# A nanobody against an excisionase-family DNA-binding domain

The starting design was a 121-residue nanobody that rested all three CDR loops against an excisionase-family DNA-binding domain from Roseobacteraceae. Every structure and binding outcome here was computed, and none was measured in an assay.

Target sequence: MNDVEREPMLTVSDVADRMYVSERTVFRWIKSGHLKAFRTGRVLRISEADLERFLHMYRTGRRATNLRAH

Starting design: QVQLQESGGGLVQAGGSLRLSCTYSGQGSIPFNVGWFRQAPGKERETVATIFVRIGNTQYADAVKGRFTISRDNAKDTVYLEMNSLKPEDTAVYYCASIDPDDIDLRYDNWGQGTQVTVSS

This is the structural model for those sequences.
Amino acid sequence: MNDVEREPMLTVSDVADRMYVSERTVFRWIKSGHLKAFRTGRVLRISEADLERFLHMYRTGRRATNLRAH
Amino acid sequence: QVQLQESGGGLVQAGGSLRLSCTYSGQGSIPFNVGWFRQAPGKERETVATIFVRIGNTQYADAVKGRFTISRDNAKDTVYLEMNSLKPEDTAVYYCASIDPDDIDLRYDNWGQGTQVTVSS
């Protein structure tokens, strides 16, 4: 599959713009393991599918919304 | 951090409607996600509906699909839960809660005090 002919991998900047957050926030999501990213050299890339998966982790289920008493 | 205040709860007859409001304020970023949750006596708190505040994506628990609508008014820093076709089973304390986009755990760590919704048969 050609990256040019298919939905290309997103940069950190692309995700930040899309989600209305800072790049630092997107880096935190990646570092904490919430958003999957692939490193190619020094550059982080995020697939459209992984971004969708990240957003969908809050879609359903009680376990996605931990009840905090503390 | 962000402070949350619910309003709009009350007593309503089955088949009726209510609109809950969740206003967020205080220092910090606009919430990444706001959710409505409910807890009936003796039961665990459960998710009702959630919204990604800036992008508008929503989700609903199966039990409320088609009857409840979550929405936002970003100009008023408010998220709404419009509840229609209410049933006695919807009786609960309703809470709003938010996720700070900069929270390393991305959990609902900011909670309101809750508003009672009582649906009589």
């Amino acid at each position: 599959m050609n990256d040019v002919e298919r939905e290309p991998m997103l940069t950190v900047s692309d995700v930040a713009d899309r989600m209305y957050v800072s790049e630092r926030t997107v880096f935190r999501w990646i570092k904490s393991g919430h958003l999957k990213a692939f490193r190619t050299g020094r550059v982080l890339r995020i697939s459209e599918a992984d971004l969708e998966r990240f957003l969908h982790m809050y879609r359903t289920g009680r376990r996605a919304t931990n009840l905090r008493a503390h | 951090q962000v402070q949350l205040q619910e309003s709009g709860g009350g007593l309503v007859q089955a088949g009726g409607s209510l609109r809950l409001s969740c206003t967020y304020s205080g220092q910090g970023s606009i919430p990444f996600n706001v959710g409505w949750f409910r807890q009936a006596p003796g039961k665990e708190r459960e998710t009702v509906a959630t919204i990604f505040v800036r992008i508008g994506n929503t989700q609903y628990a199966d039990a409320v699909k088609g009857r409840f609508t979550i929405s936002r008014d970003n100009a008023k820093d408010t998220v709404y839960l419009e509840m229609n076709s209410l049933k006695p089973e919807d009786t609960a304390v309703y809470y709003c809660a938010s996720i700070d986009p900069d929270d390393i755990d991305l959990r609902y760590d900011n909670w309101g005090q809750g508003t009672q919704v009582t649906v009589s048969s």

Numbering runs sequentially along each chain, not by an antibody scheme. CDR1 lay against target Trp29 and Phe54. CDR2 covered target Met19, Tyr20, Leu55 and the loop around Tyr58, while CDR3 reached from the target helix carrying Thr25 and Arg28, past His34, to the tail.

Each step mutated the best design so far, called the parent. Mutated residues always belong to the binder, and their contact partners to the target.

## The hydrophobic center

Step 1 combined F52D and L106K. Phe52 had packed against target Leu55 and Tyr58, and Leu106 against Trp29, His34 and Phe54. The variant was predicted to bind far more loosely. No reliable pose emerged, but burying two charges here was probably costly.

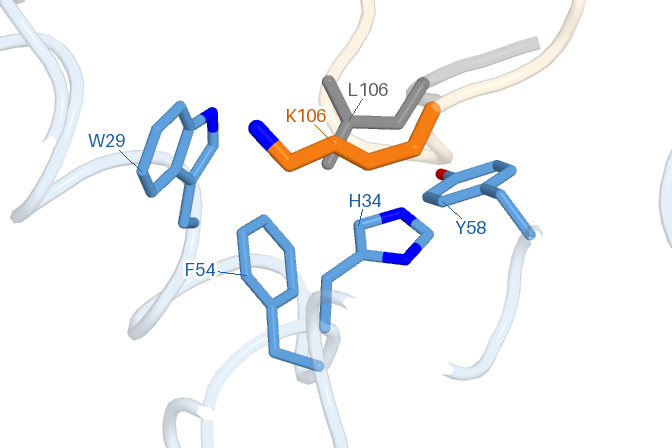
L106K overlaid on the parent's pose near target Trp29, His34 and Phe54, with the old side chain gray, the new one orange and target residues blue. These views use one predicted model apiece and draw its polar contacts as dashes; the text counts only contacts that most of the models share.

Step 2 paired R54H, at an arginine resting on target Tyr20, with L106Y in the leucine's aromatic pocket. Predicted affinity decreased. The pose was uncertain, though tyrosine may have been too bulky.

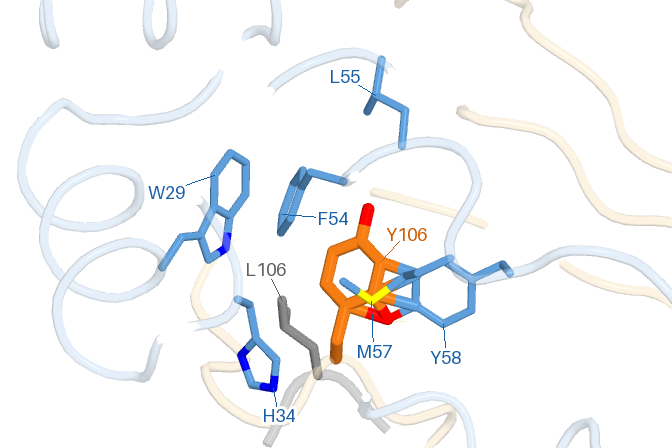
L106Y among target Trp29, His34, Phe54 and Met57.

Step 3 made F32D and F52L, replacing the rings that met target Trp29 and Phe54, and Leu55 and Tyr58, respectively. This lowered computed affinity sharply. No dependable pose remained; aspartate plausibly suited the aromatic surface poorly.

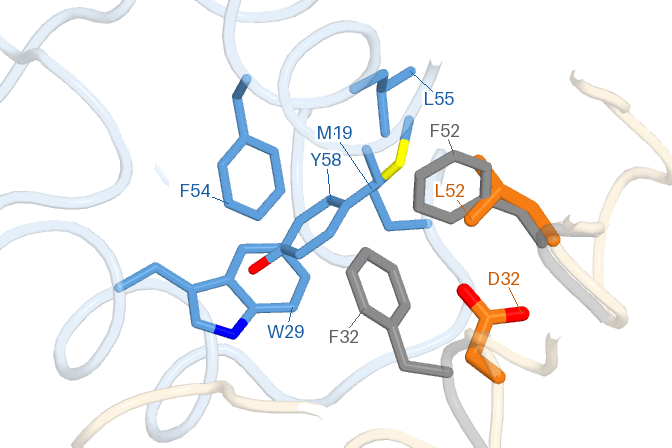
F32D and F52L overlaid on the parent's pose near target Trp29, Phe54, Leu55 and Tyr58.

Step 4 repeated L106Y with Q59I, removing a glutamine that hydrogen-bonded to the target backbone from Tyr58 to Thr60. Introducing both lowered predicted binding. The pose was again unresolved. Two losses sharing L106Y cast suspicion on tyrosine without isolating it.

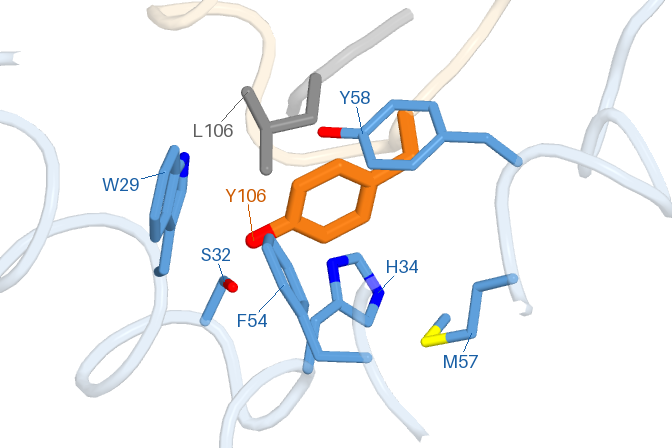
L106Y near target Trp29, Ser32, His34 and Phe54.

Step 5 made F32L alone, where phenylalanine touched target Trp29 and Phe54. The modelled hold was firmer, and this variant became the parent. Leu32 kept the Trp29 contact, and binder Phe52 gained target Met19. A smaller hydrophobic side chain may have let neighboring loops settle better.

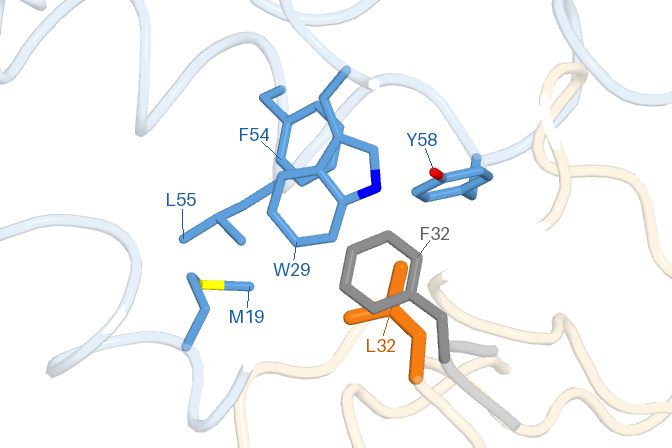
F32L beside target Trp29, Phe54 and Met19.

## The helix face, Tyr20 and the Tyr58 loop

Step 6 combined D102L and Y108M. Asp102 had a hydrogen bond to target Thr25 and a salt bridge to Arg28, while Tyr108 grazed Tyr58. Predicted binding was much looser. In a shifted pose, Leu102 lay against Thr25 and Met108 brushed Thr60 and Leu67. Losing the polar bonds probably contributed.

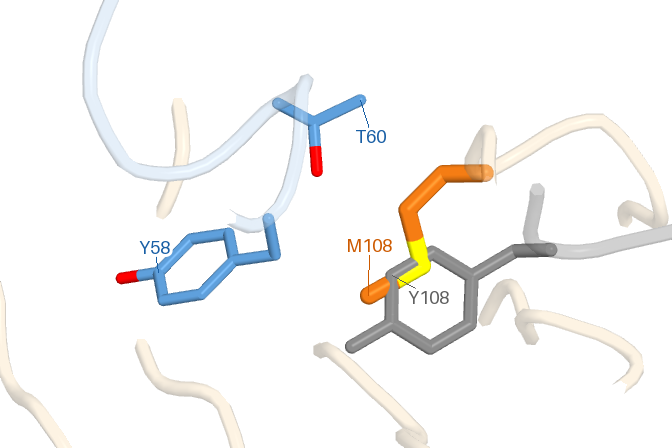
Y108M near target Tyr58 and Thr60.

Step 7 made L32S and D102V, changing the partners of target Trp29 and of Thr25 and Arg28. Computed affinity fell steeply. No trustworthy pose resulted, but serine offers little hydrophobic surface and valine's side chain cannot hydrogen-bond, so either could have hurt.

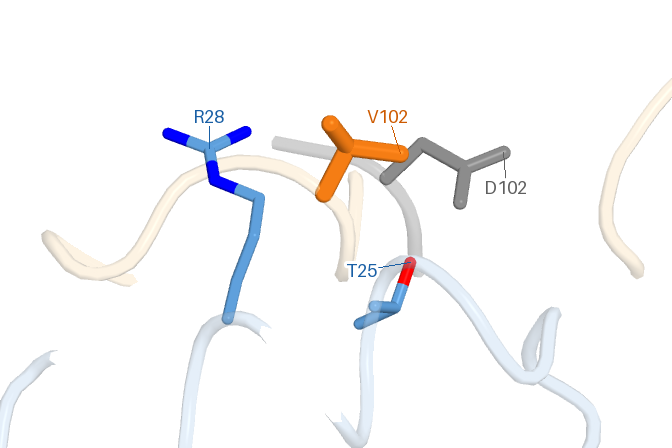
D102V beside target Thr25 and Arg28.

Step 8 paired R54V with P101V. Arg54 leaned on target Tyr20, and Pro101's backbone hydrogen-bonded to Trp29. The pair left predicted affinity about unchanged, and the parent stayed. The pose shifted, with Val54 still on Tyr20 and Val101 making only glancing contacts. New contacts at binder Phe52 and Leu106 may have offset hydrogen bonds lost along CDR3.

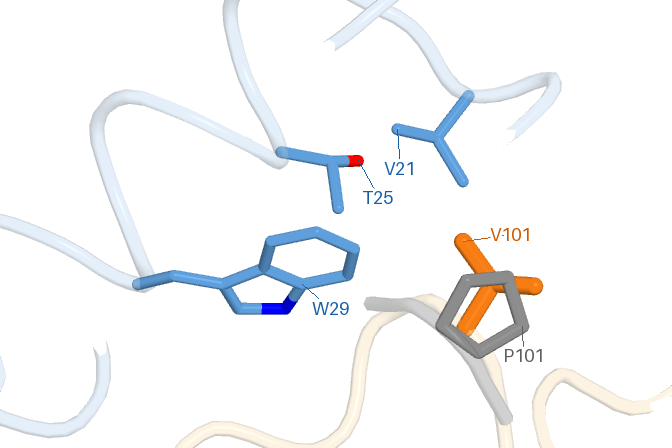
P101V near target Val21, Thr25 and Trp29.

Step 9 made T50V and Y108M, at two residues that skimmed target Tyr58. Introducing them reduced modelled binding. Both new side chains packed against Tyr58, but the pose moved and binder Phe52 lost target Met19. Closer local packing may have compromised the wider fit.

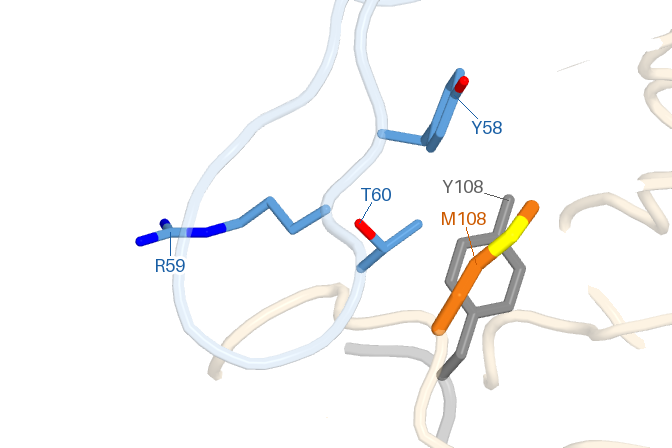
Y108M beside target Tyr58, Arg59 and Thr60.

Step 10 combined R54L and P101D, again at the partners of target Tyr20 and Trp29. The predicted hold was far looser than the parent's. Leu54 kept Tyr20, Asp101 hardly reached the target, and binder Asp102 lost its bonds to Thr25 and Arg28. Adjacent carboxylates may have distorted the loop.

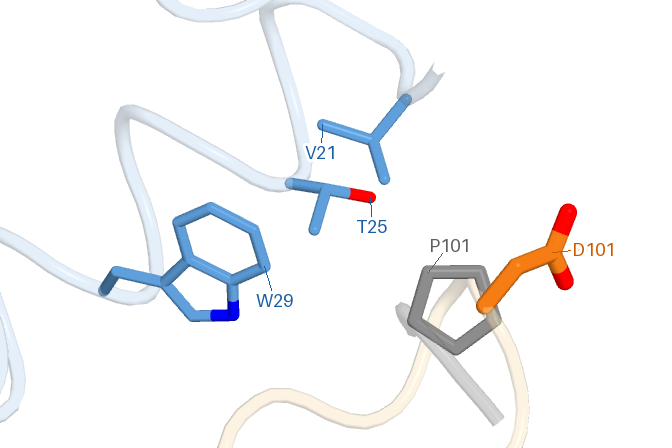
P101D near target Val21, Thr25 and Trp29.

Step 11 made L32E and R54M, at residues lying on target Trp29 and Tyr20. The variant was expected to bind far more weakly. Its pose was unreliable, but as in step 3, a charge beside Trp29 was a plausible cause.

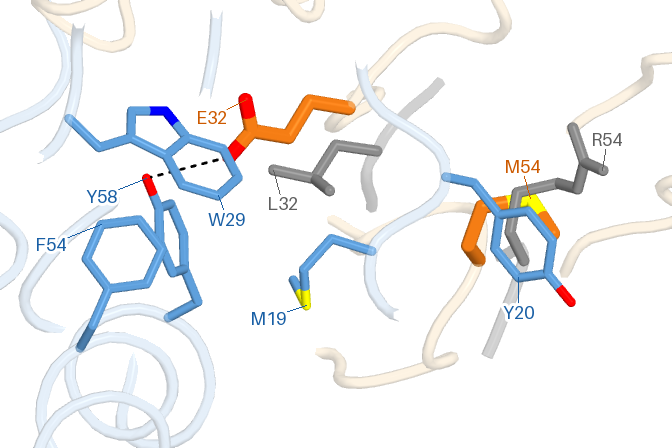
L32E and R54M with target Tyr20, Trp29 and Phe54.

Step 12 changed the same two contacts with L32I and R54G. Computed affinity dropped greatly. Ile32 still met target Trp29, but Gly54 made little contact, the pose shifted, and binder Ile55 lost target Tyr20. Either the missing side chain or isoleucine's different branching could have been responsible.

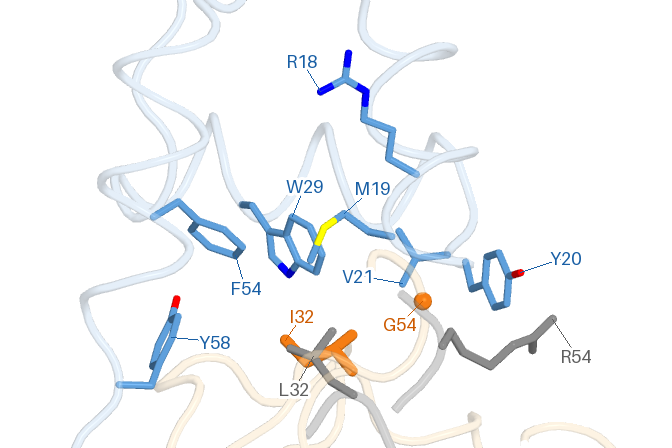
L32I and R54G with target Met19, Tyr20 and Trp29.

Step 13 paired T50N with I55F. Thr50 grazed target Tyr58, and Ile55 nestled against Met19, Tyr20 and Leu55. This lowered predicted affinity. Asn50 hydrogen-bonded to the Tyr58 backbone, Phe55 traded Tyr20 for Arg18, and binder Ile104 lost its backbone bond to His34. The larger ring may have fitted less well.

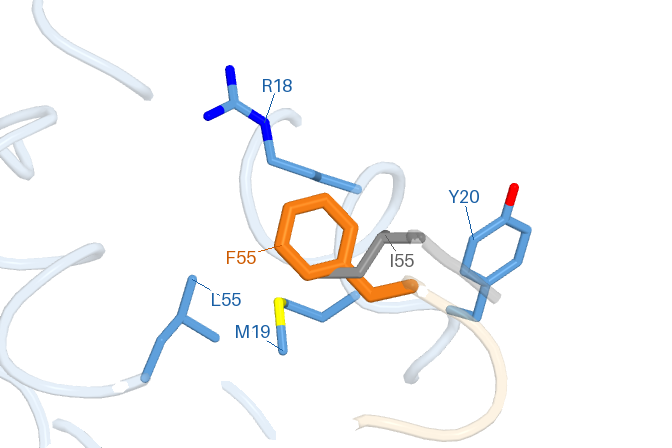
I55F among target Arg18, Met19, Tyr20 and Leu55.

## The target's histidines and the CDR3 contacts

Step 14 made Q59E and D105N. In this parent, Gln59 rested on target His56, and Asp105's backbone bonded to His34. Introducing both raised predicted binding, and they were carried forward. Glu59 hydrogen-bonded to His56 and lay against target Arg59, Asn105 kept its backbone bond, and binder Leu106 gained one to Tyr58. An acid plausibly suited these basic neighbors, although neither mutation was tested alone.

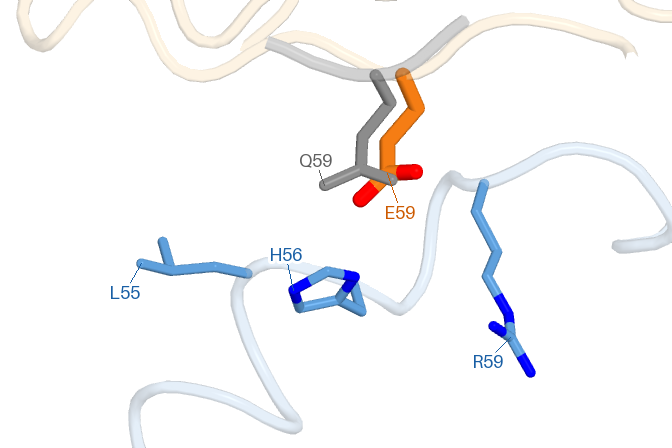
Q59E beside target Leu55, His56 and Arg59.

Step 15 combined N105K and Y108S. Asn105 held target His34 through its backbone, and Tyr108 now packed against Tyr58. The modelled hold was far looser than the new parent's. No convincing pose emerged; lost aromatic packing or the added positive charge might have been to blame.

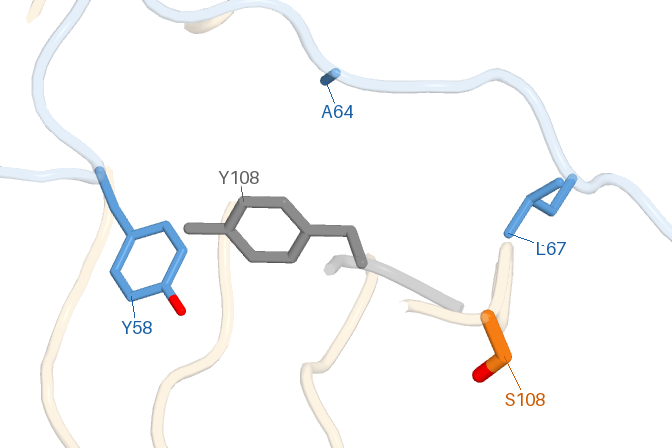
Y108S overlaid on the parent's pose near target Tyr58, Ala64 and Leu67.

Step 16 made L106V alone, shortening a leucine that touched target Trp29, His34, Phe54 and Met57. The variant was predicted to bind more loosely. Val106 kept the backbone bond to Tyr58 but packed only against His34, apparently too short to fill the pocket.

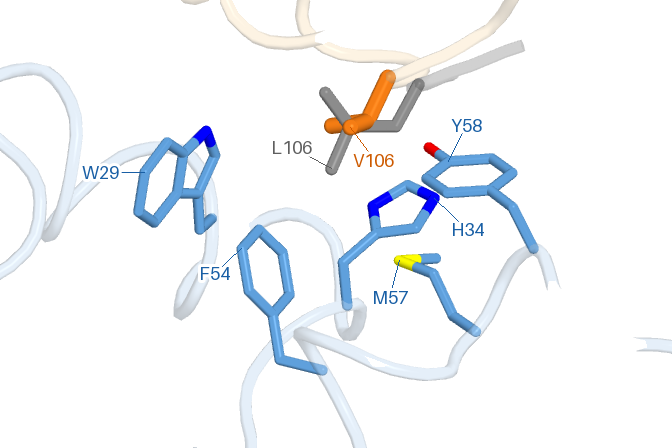
L106V among target Trp29, His34, Phe54 and Met57.

Step 17 paired D102N with I104L. Asp102 hydrogen-bonded to target Thr25, while Ile104 touched Ser32 and bonded through its backbone to His34. Computed affinity was roughly maintained, and the parent stayed. Asn102 hydrogen-bonded to Thr25 and Arg28, and Leu104 leaned on Arg28 while keeping His34. Position 102 seemed to need hydrogen bonding more than charge.

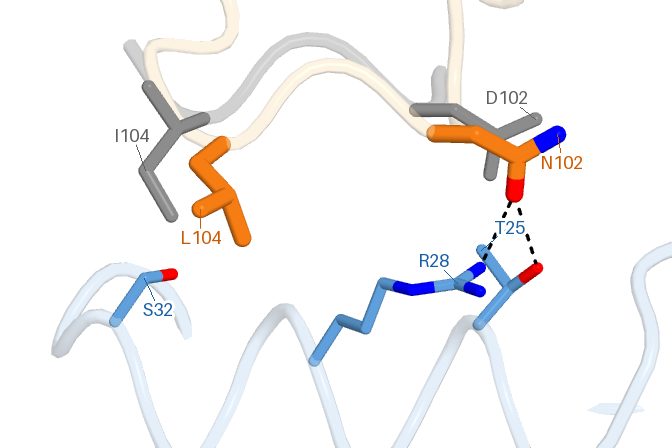
D102N and I104L near target Thr25, Arg28 and Ser32.

Step 18 made I99V and R107N. Ile99 lay against target Tyr58, and Arg107 only brushed Thr65. The pair raised predicted affinity and was kept. Val99 retained Tyr58, binder Thr50 now packed there too, and Asn107 grazed target Asn66. These small contact changes did not clearly explain the gain.

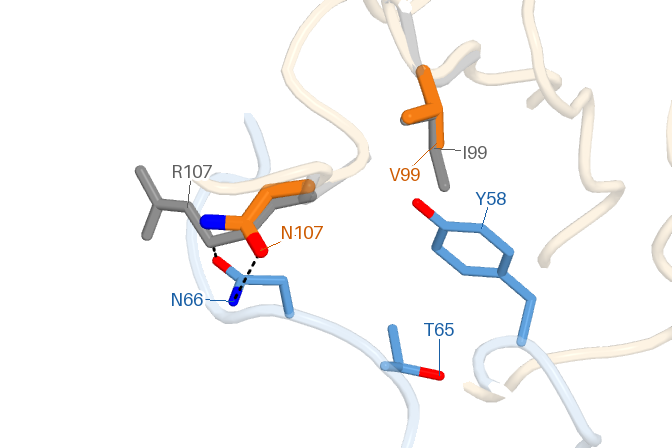
I99V and R107N near target Tyr58, Thr65 and Asn66.

## The whole interface

The best design carried F32L, Q59E, I99V, D105N and R107N. It had a confidently modelled interface and was predicted to bind far better than the start.

Final design: QVQLQESGGGLVQAGGSLRLSCTYSGQGSIPLNVGWFRQAPGKERETVATIFVRIGNTEYADAVKGRFTISRDNAKDTVYLEMNSLKPEDTAVYYCASVDPDDINLNYDNWGQGTQVTVSS

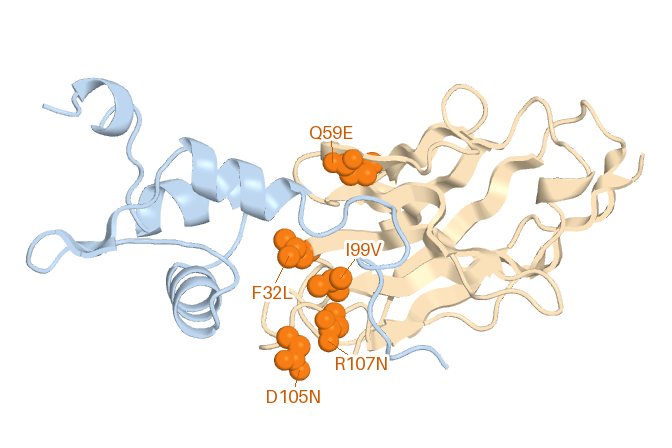
The final complex, with the target pale blue, the binder pale orange and side chains that differ from the start as orange spheres.

The predictions favored a closely fitted hydrophobic center. Leucine did best at binder positions 32 and 106, both against target Trp29. Binder Phe52 and Ile55 covered target Met19 and Leu55, while binder Thr50, Val99 and Tyr108 surrounded target Tyr58. Binder position 54 seemed to need a side chain that reached target Tyr20, though not necessarily a charged one.

At the rim, the predictions favored aspartate or asparagine at binder position 102, facing target Thr25 and Arg28. They also favored binder Glu59 toward target His56, together with Asn105 in a stretch of CDR3 whose backbone bonded to target His34.

They argued against charges at binder positions 32, 52 and 106, valine or tyrosine at 106, hydrophobic residues at 102, glycine at 54, aspartate at 101 and losing the ring at 108. Apart from L106V, these warnings came from paired mutations, so each remains an inference.